Client: What does the starting design look like, and how does it sit? The target is an HMA domain-containing protein from Bacteroidota, possibly just one domain of it.

Target sequence: MIYVFITSVKTEQEVGQLKPHLNDLLKQAKWNFDLEDCDKILRIDIETEITQSIINLLKDKGFYCEELVD

Starting design, a 78-residue minibinder: NSNEKKRKLFELFEEFKKLLKNKENADDILERILSLLDIDEEERKEFISLYEAFIASGYDKEAKNRVIRFLRRLIIRQ

Structure prediction before any mutation:
């Protein structure tokens, strides 16, 4: 299942800050940030429900995060 | 299976975004995306209108952002 989030993550350094936490949460699932996208998109391909966990993680680190649905 | 189509759409969408960023012709990639989307005629016409306005603007950044956001929403809804 593919999850898509709008974020305020702007730099590769900020992605690097998040990477250990994302890897711990998502394990072997594929994810990526598109920092060139105007909405700084995080996309995650995983079979489990992870929306609230991702929102909580990013907000705890001081980033905006909103899931795009529908 | 619907997950496979959605994954393919996101792969094509990433290529589409790269072409737009580089101000390159994206018509072929877009045709592939549109052939896979299950959307009604009104949504298709609305998207085409946004895309044509973006091209006519000379690749204006705000027009590009509107195209990308609209197409992403169509893909998420699949």
């Amino acid at each position: 299942m593919i999850y898509v989030f709008i974020t305020s993550v702007k730099t590769e350094q900020e992605v690097g800050q998040l990477k250990p936490h994302l890897n711990d949460l998502l394990k072997q699932a594929k994810w990526n940030f598109d920092l060139e996208d105007c909405d700084k998109i995080l996309r995650i391909d995983i079979e489990t429900e992870i929306t609230q966990s991702i929102i909580n993680l990013l907000k705890d680190k001081g980033f905006y995060c909103e899931e795009l649905v529908d | 299976n619907s997950n496979e189509k959605k994954r393919k759409l996101f792969e094509l969408f990433e290529e589409f975004k790269k072409l737009l960023k580089n101000k390159e012709n994206a018509d072929d990639i877009l045709e592939r995306i549109l052939s896979l989307l299950d959307i009604d005629e009104e949504e298709r016409k609305e998207f085409i209108s946004l895309y044509e306005a973006f091209i006519a603007s000379g690749y204006d950044k705000e027009a590009k952002n509107r195209v990308i956001r609209f197409l992403r929403r169509l893909i998420i809804r699949q």

Consultant: All structures and outcomes here are computed, with each effect taken from comparing predicted interfaces rather than from measurement. The binder docks through helices 1 and 4. Its Lys6, Arg7, Phe10 and Ile76 lie against a patch that includes the target's strand residues Ile2 and Val4. Around them, binder lysines and arginines pair with the target's acidic side chains, many in loops. Each trial is compared with the parent, the best design up to that point.

Client: What happens with p.Ile76Val?

Consultant: It ranks worse. In helix 4, Ile76 rests on the target's Val4, Leu68 and Val69. Valine, one carbon shorter, keeps only Val4, so reaching across this hydrophobic patch seems to matter.

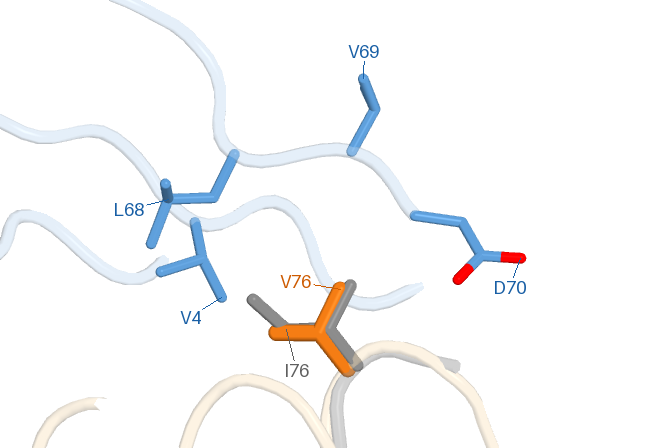
Close-up of p.Ile76Val with target Val4, Leu68, Val69 and Asp70, showing the old side chain in gray, the new one in orange and target residues in blue. Each close-up shows one of several predicted models, with close polar atoms joined by dashes; only those that persist from model to model count as bonds in the text.

Client: And p.Asn3Leu, at the start of helix 1?

Consultant: Predicted affinity rises, and this becomes the parent. Asn3 only grazes the target's Met1, whereas leucine settles against its Ile2. The added nonpolar contact probably outweighs the loss, in this model, of the salt bridge from binder Arg7 to target Glu47.

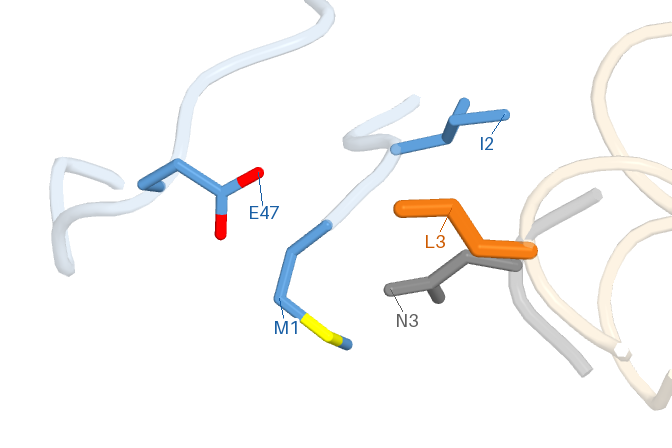
Close-up of p.Asn3Leu with target Met1, Ile2 and Glu47.

Client: How does p.Arg69Leu fare?

Consultant: It comes out far behind in the prediction. Arg69 in helix 4 pairs with Asp39 in the target's acidic loop. Leucine leans on the neighboring Cys38 but offers no charge. Despite some new contacts elsewhere, binder Asn65 leaves Cys38 and Ile76 leaves target Val4 and Val69, suggesting that the salt bridge helps position the whole helix.

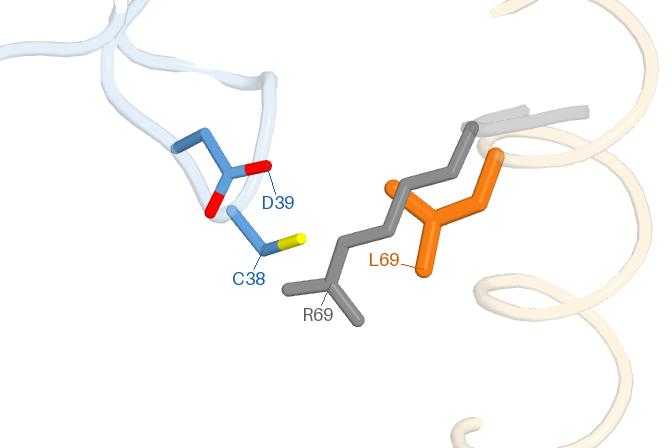
Close-up of p.Arg69Leu with target Cys38 and Asp39.

Client: What about p.Lys21Arg?

Consultant: It is superior by the score, so the parent now carries both Leu3 and Arg21. Lys21 in helix 1 lies against the target's Glu36 and forms a salt bridge with it. Arginine does the same and also reaches Asp34, plausibly because its broad guanidinium group can span neighboring carboxylates. Binder Arg72 gives up a contact with target Leu68.

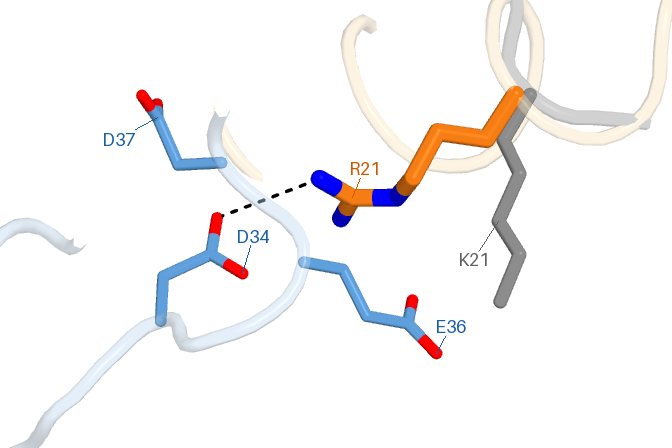
Close-up of p.Lys21Arg with target Asp34, Glu36 and Asp37.

Client: What does p.Asn65Phe do?

Consultant: It is expected to hurt. Both side chains rest on the target's Cys38 from helix 4, so the ring finds no new partner. A large hydrophobic group may be a poor match for a loop so rich in acids, though the contacts don't settle it.

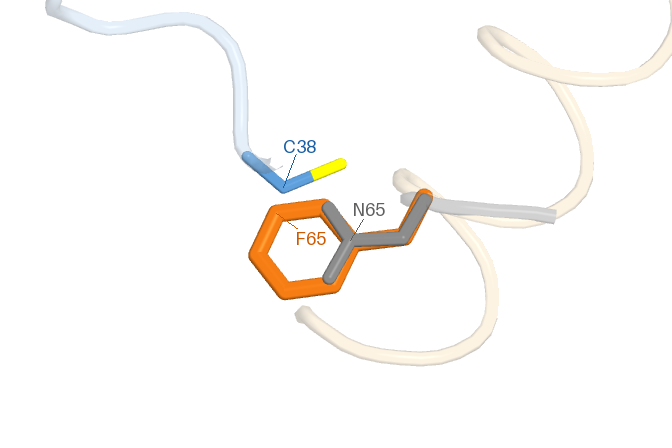
Close-up of p.Asn65Phe with target Cys38.

Client: How about p.Phe10Met?

Consultant: Predicted affinity falls. From helix 1, Phe10 covers the target's strand residues Ile2, Val4 and Arg43. Methionine keeps Ile2 and Arg43 but misses Val4, and its slim chain probably covers this surface less fully than a flat ring.

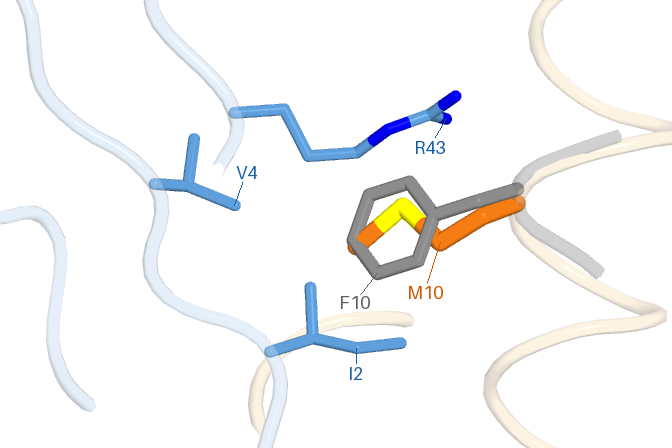
Close-up of p.Phe10Met with target Ile2, Val4 and Arg43.

Client: And p.Arg7Tyr?

Consultant: That one is inferior by the score. In the current parent, Arg7 in helix 1 forms salt bridges with the target's Asp45 and, once again, Glu47. Tyrosine hydrogen-bonds to Asp45 and touches Ile2, while binder Leu3 and Lys6 both lose Ile2. It seems to sacrifice charge pairing and displace its neighbors too.

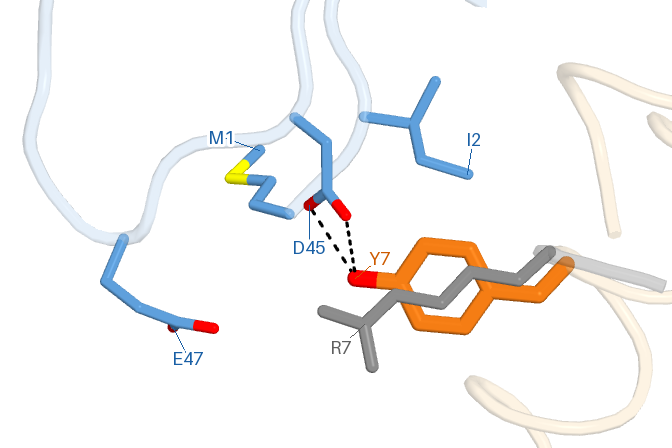
Close-up of p.Arg7Tyr with target Met1, Ile2, Asp45 and Glu47.

Client: Where does p.Arg72Phe land?

Consultant: Far behind the parent in the prediction. Arg72 in helix 4 pairs with the target's Asp37 and Asp39 while lying against Ile41. With phenylalanine, the complex has no reliable predicted arrangement, so I can't describe new contacts. Presumably the site needs a positive tip as well as a nonpolar stem.

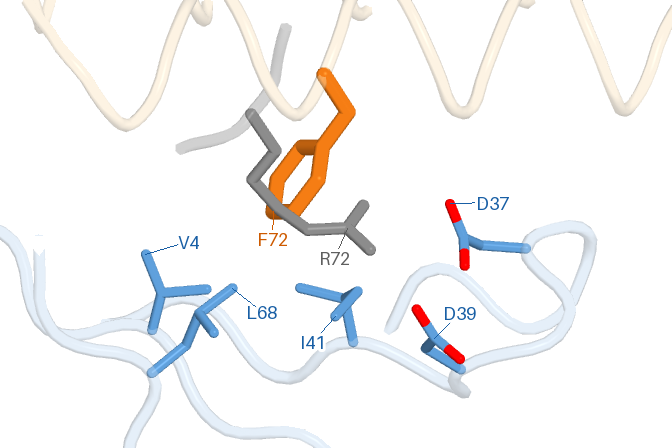
Close-up of p.Arg72Phe with target Val4, Asp37, Asp39, Ile41 and Leu68.

Client: What is the result for p.Ile68Met?

Consultant: It ranks worse. The binder's Ile68, in helix 4, just brushes target Asp37, and methionine makes no lasting contact. Elsewhere, binder Arg69 and Arg72 gain some packing, but Phe10 loses target Val4, Lys17 loses Asp37 and Arg21 loses Asp34. The effect may be indirect, through how the helices sit.

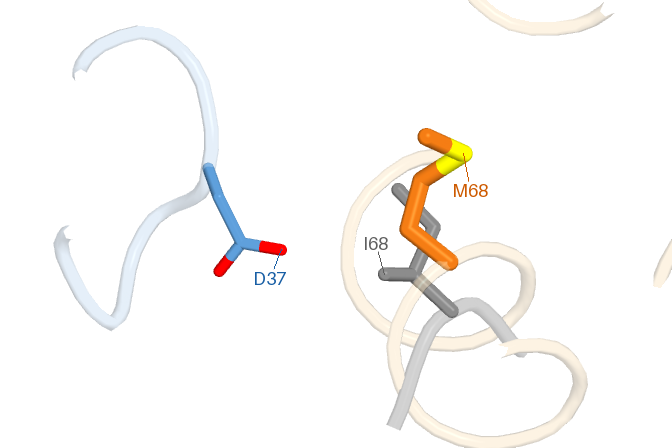
Close-up of p.Ile68Met with target Asp37.

Client: And p.Phe47Leu, in helix 3?

Consultant: The prediction is about level, and the parent stays. Neither side chain keeps in touch with the target, which probably explains the tolerance. Binder Lys17 loses its salt bridge to target Asp37 without an evident cost.

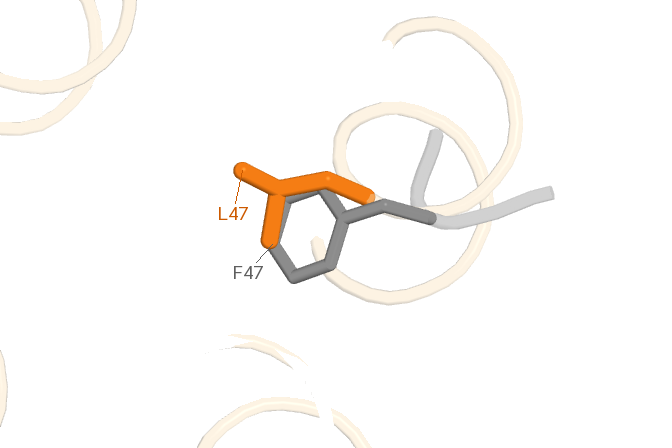
Close-up of p.Phe47Leu, with no target residue near enough to draw.

Client: What comes of p.Lys6Trp?

Consultant: Predicted affinity falls sharply. Lys6 in helix 1 lies against the target's Ile2, and tryptophan touches both Ile2 and Met1. However, binder Leu3 loses Ile2 and Phe10 loses target Arg43. The bulky indole may crowd out its neighbors, and it also removes a positive charge facing an acidic target.

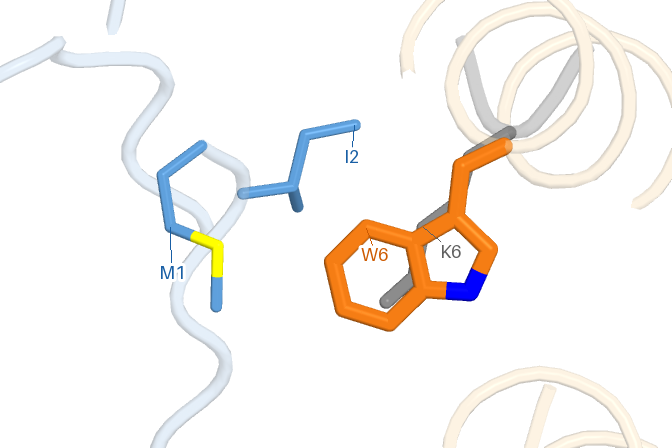
Close-up of p.Lys6Trp with target Met1 and Ile2.

Client: How does p.Arg77His compare?

Consultant: It ranks about the same and isn't carried forward. At the end of helix 4, Arg77 both touches and forms a salt bridge with the target's terminal Asp70. Histidine keeps only the touch, so this charge pair seems to add little, perhaps because chain ends tend to be mobile and exposed to water.

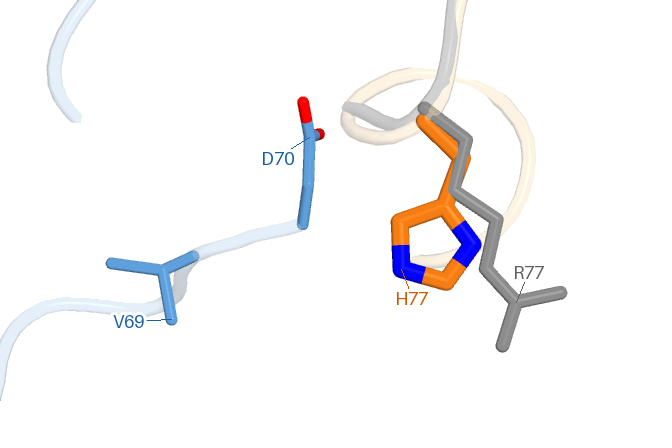
Close-up of p.Arg77His with target Val69 and Asp70.

Client: What about p.Ile68Leu?

Consultant: It comes out behind in the prediction. Like methionine, leucine loses the faint contact with target Asp37, while binder Arg72 picks up target Leu68. That hardly explains the result. Since both replacements rank lower, isoleucine's beta-branched shape may help support the binder's own packing.

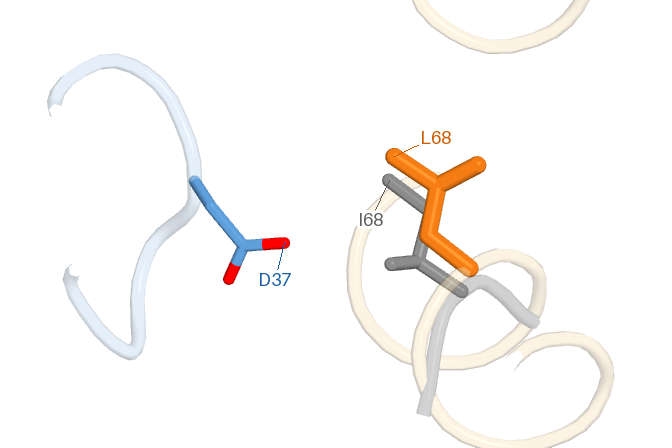
Close-up of p.Ile68Leu with target Asp37.

Client: And p.Phe10Ile?

Consultant: It is expected to hurt a great deal. As with methionine, the target's Ile2 and Arg43 stay in contact and Val4 is lost. Hydrophobicity alone appears insufficient here. The contacts don't show why isoleucine costs more, though a short, branched side chain may adapt less readily.

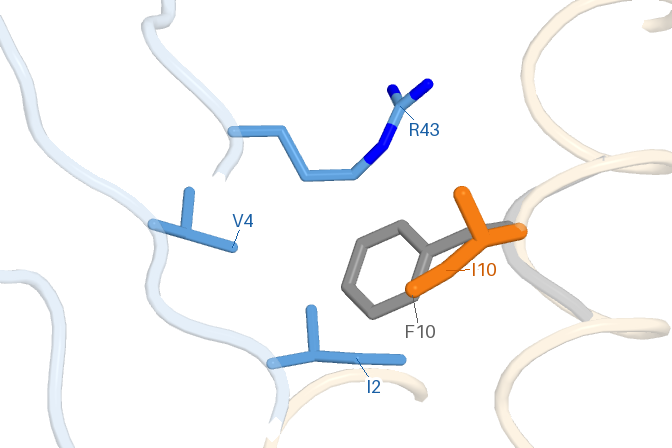
Close-up of p.Phe10Ile with target Ile2, Val4 and Arg43.

Client: What does the prediction say about p.Ile76Ala?

Consultant: It is far inferior by the score. Alanine gives up the packing on target Val4, Leu68 and Val69, and merely skims Leu68 and Asp70. New contacts from binder Arg7, Arg69 and Arg72 don't compensate. From isoleucine to valine to alanine, the penalty grows as the side chain shrinks, consistent with a patch left increasingly uncovered.

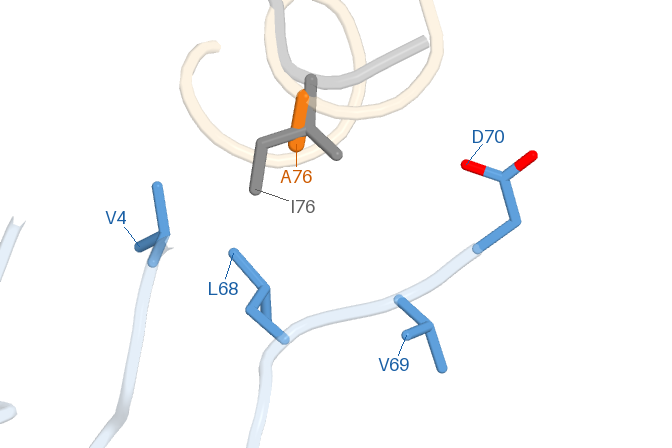
Close-up of p.Ile76Ala with target Val4, Leu68, Val69 and Asp70.

Client: How about p.Arg66Ala?

Consultant: Predicted affinity is essentially unchanged, so the parent stays. Although position 66 is in helix 4, neither arginine nor alanine holds a contact with the target. Positive charge seems to matter little without an acidic partner in reach.

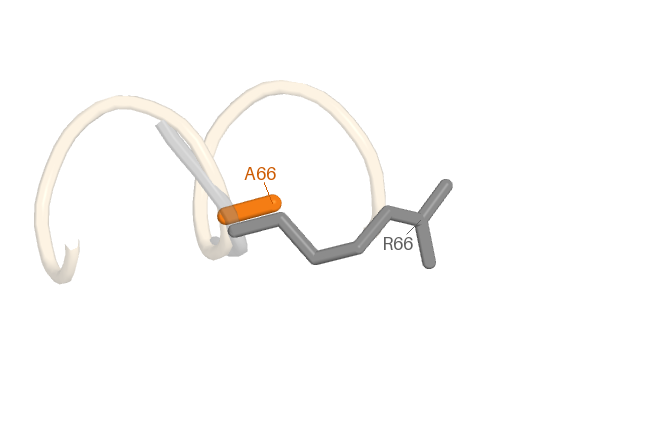
Close-up of p.Arg66Ala, with no target residue near enough to draw.

Client: And p.Lys17Asn?

Consultant: It ranks worse. Lys17 in helix 1 forms salt bridges with the target's Asp34 and Asp37. The shorter, neutral asparagine manages only a hydrogen bond to Asp37. Binder Glu14 gains a hydrogen bond to target Asn32, and Arg72 touches target Leu68, but these apparently cannot replace the charge pairing.

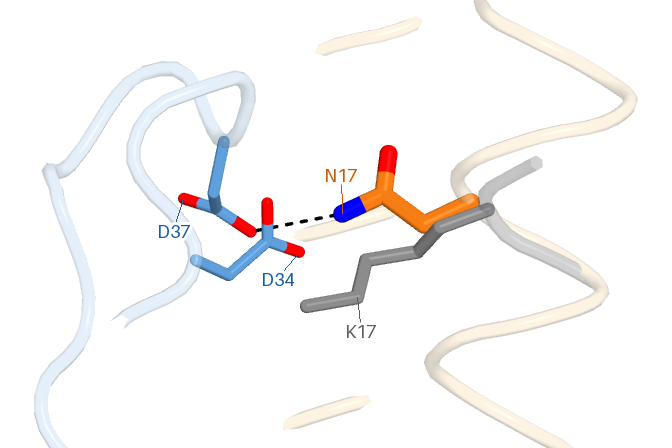
Close-up of p.Lys17Asn with target Asp34 and Asp37.

Client: Which design is best overall?

Consultant: The one carrying p.Asn3Leu and p.Lys21Arg. It ranks far better than the start, and its interface is predicted with confidence, although whether it really binds is unknown.

Final design: NSLEKKRKLFELFEEFKKLLRNKENADDILERILSLLDIDEEERKEFISLYEAFIASGYDKEAKNRVIRFLRRLIIRQ

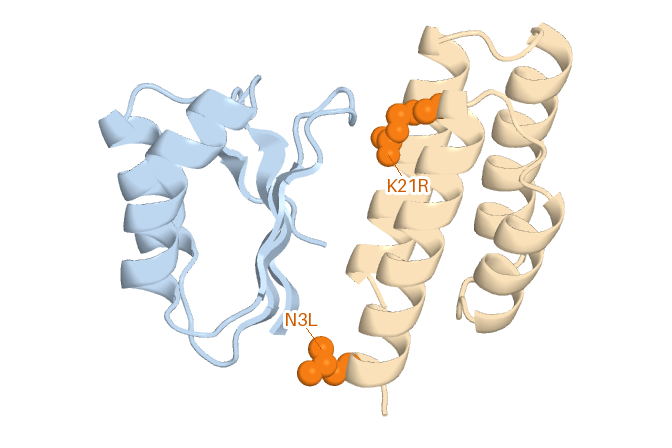
The whole final complex, with the target in pale blue, the binder in pale orange and the side chains that differ from the start as orange spheres.

Client: So what does this target want from a binder?

Consultant: The predictions favor a well-fitted hydrophobic center bordered by positive charges. On the binder, that means an aromatic Phe10 over the target's Ile2, Val4 and Arg43, a full-sized Ile76 over Val4, Leu68 and Val69, and Leu3 beside Met1 and Ile2.

For the target's acidic stretch from Asp34 to Asp39, they favor long, basic side chains: Lys17, Arg21, Arg69 and Arg72, with the largest penalties for removing charge at 69 and 72. Binder Arg7 serves target Asp45 and Glu47 in the same way.

Binder positions 47, 66 and 77 tolerate the replacements tried, while Ile68 is best kept despite its minimal contact. The predictions argue against shrinking the side chain at 10 or 76, putting bulky rings at 6, 7 or 65, and trading the salt bridges in the acidic stretch for neutral contacts.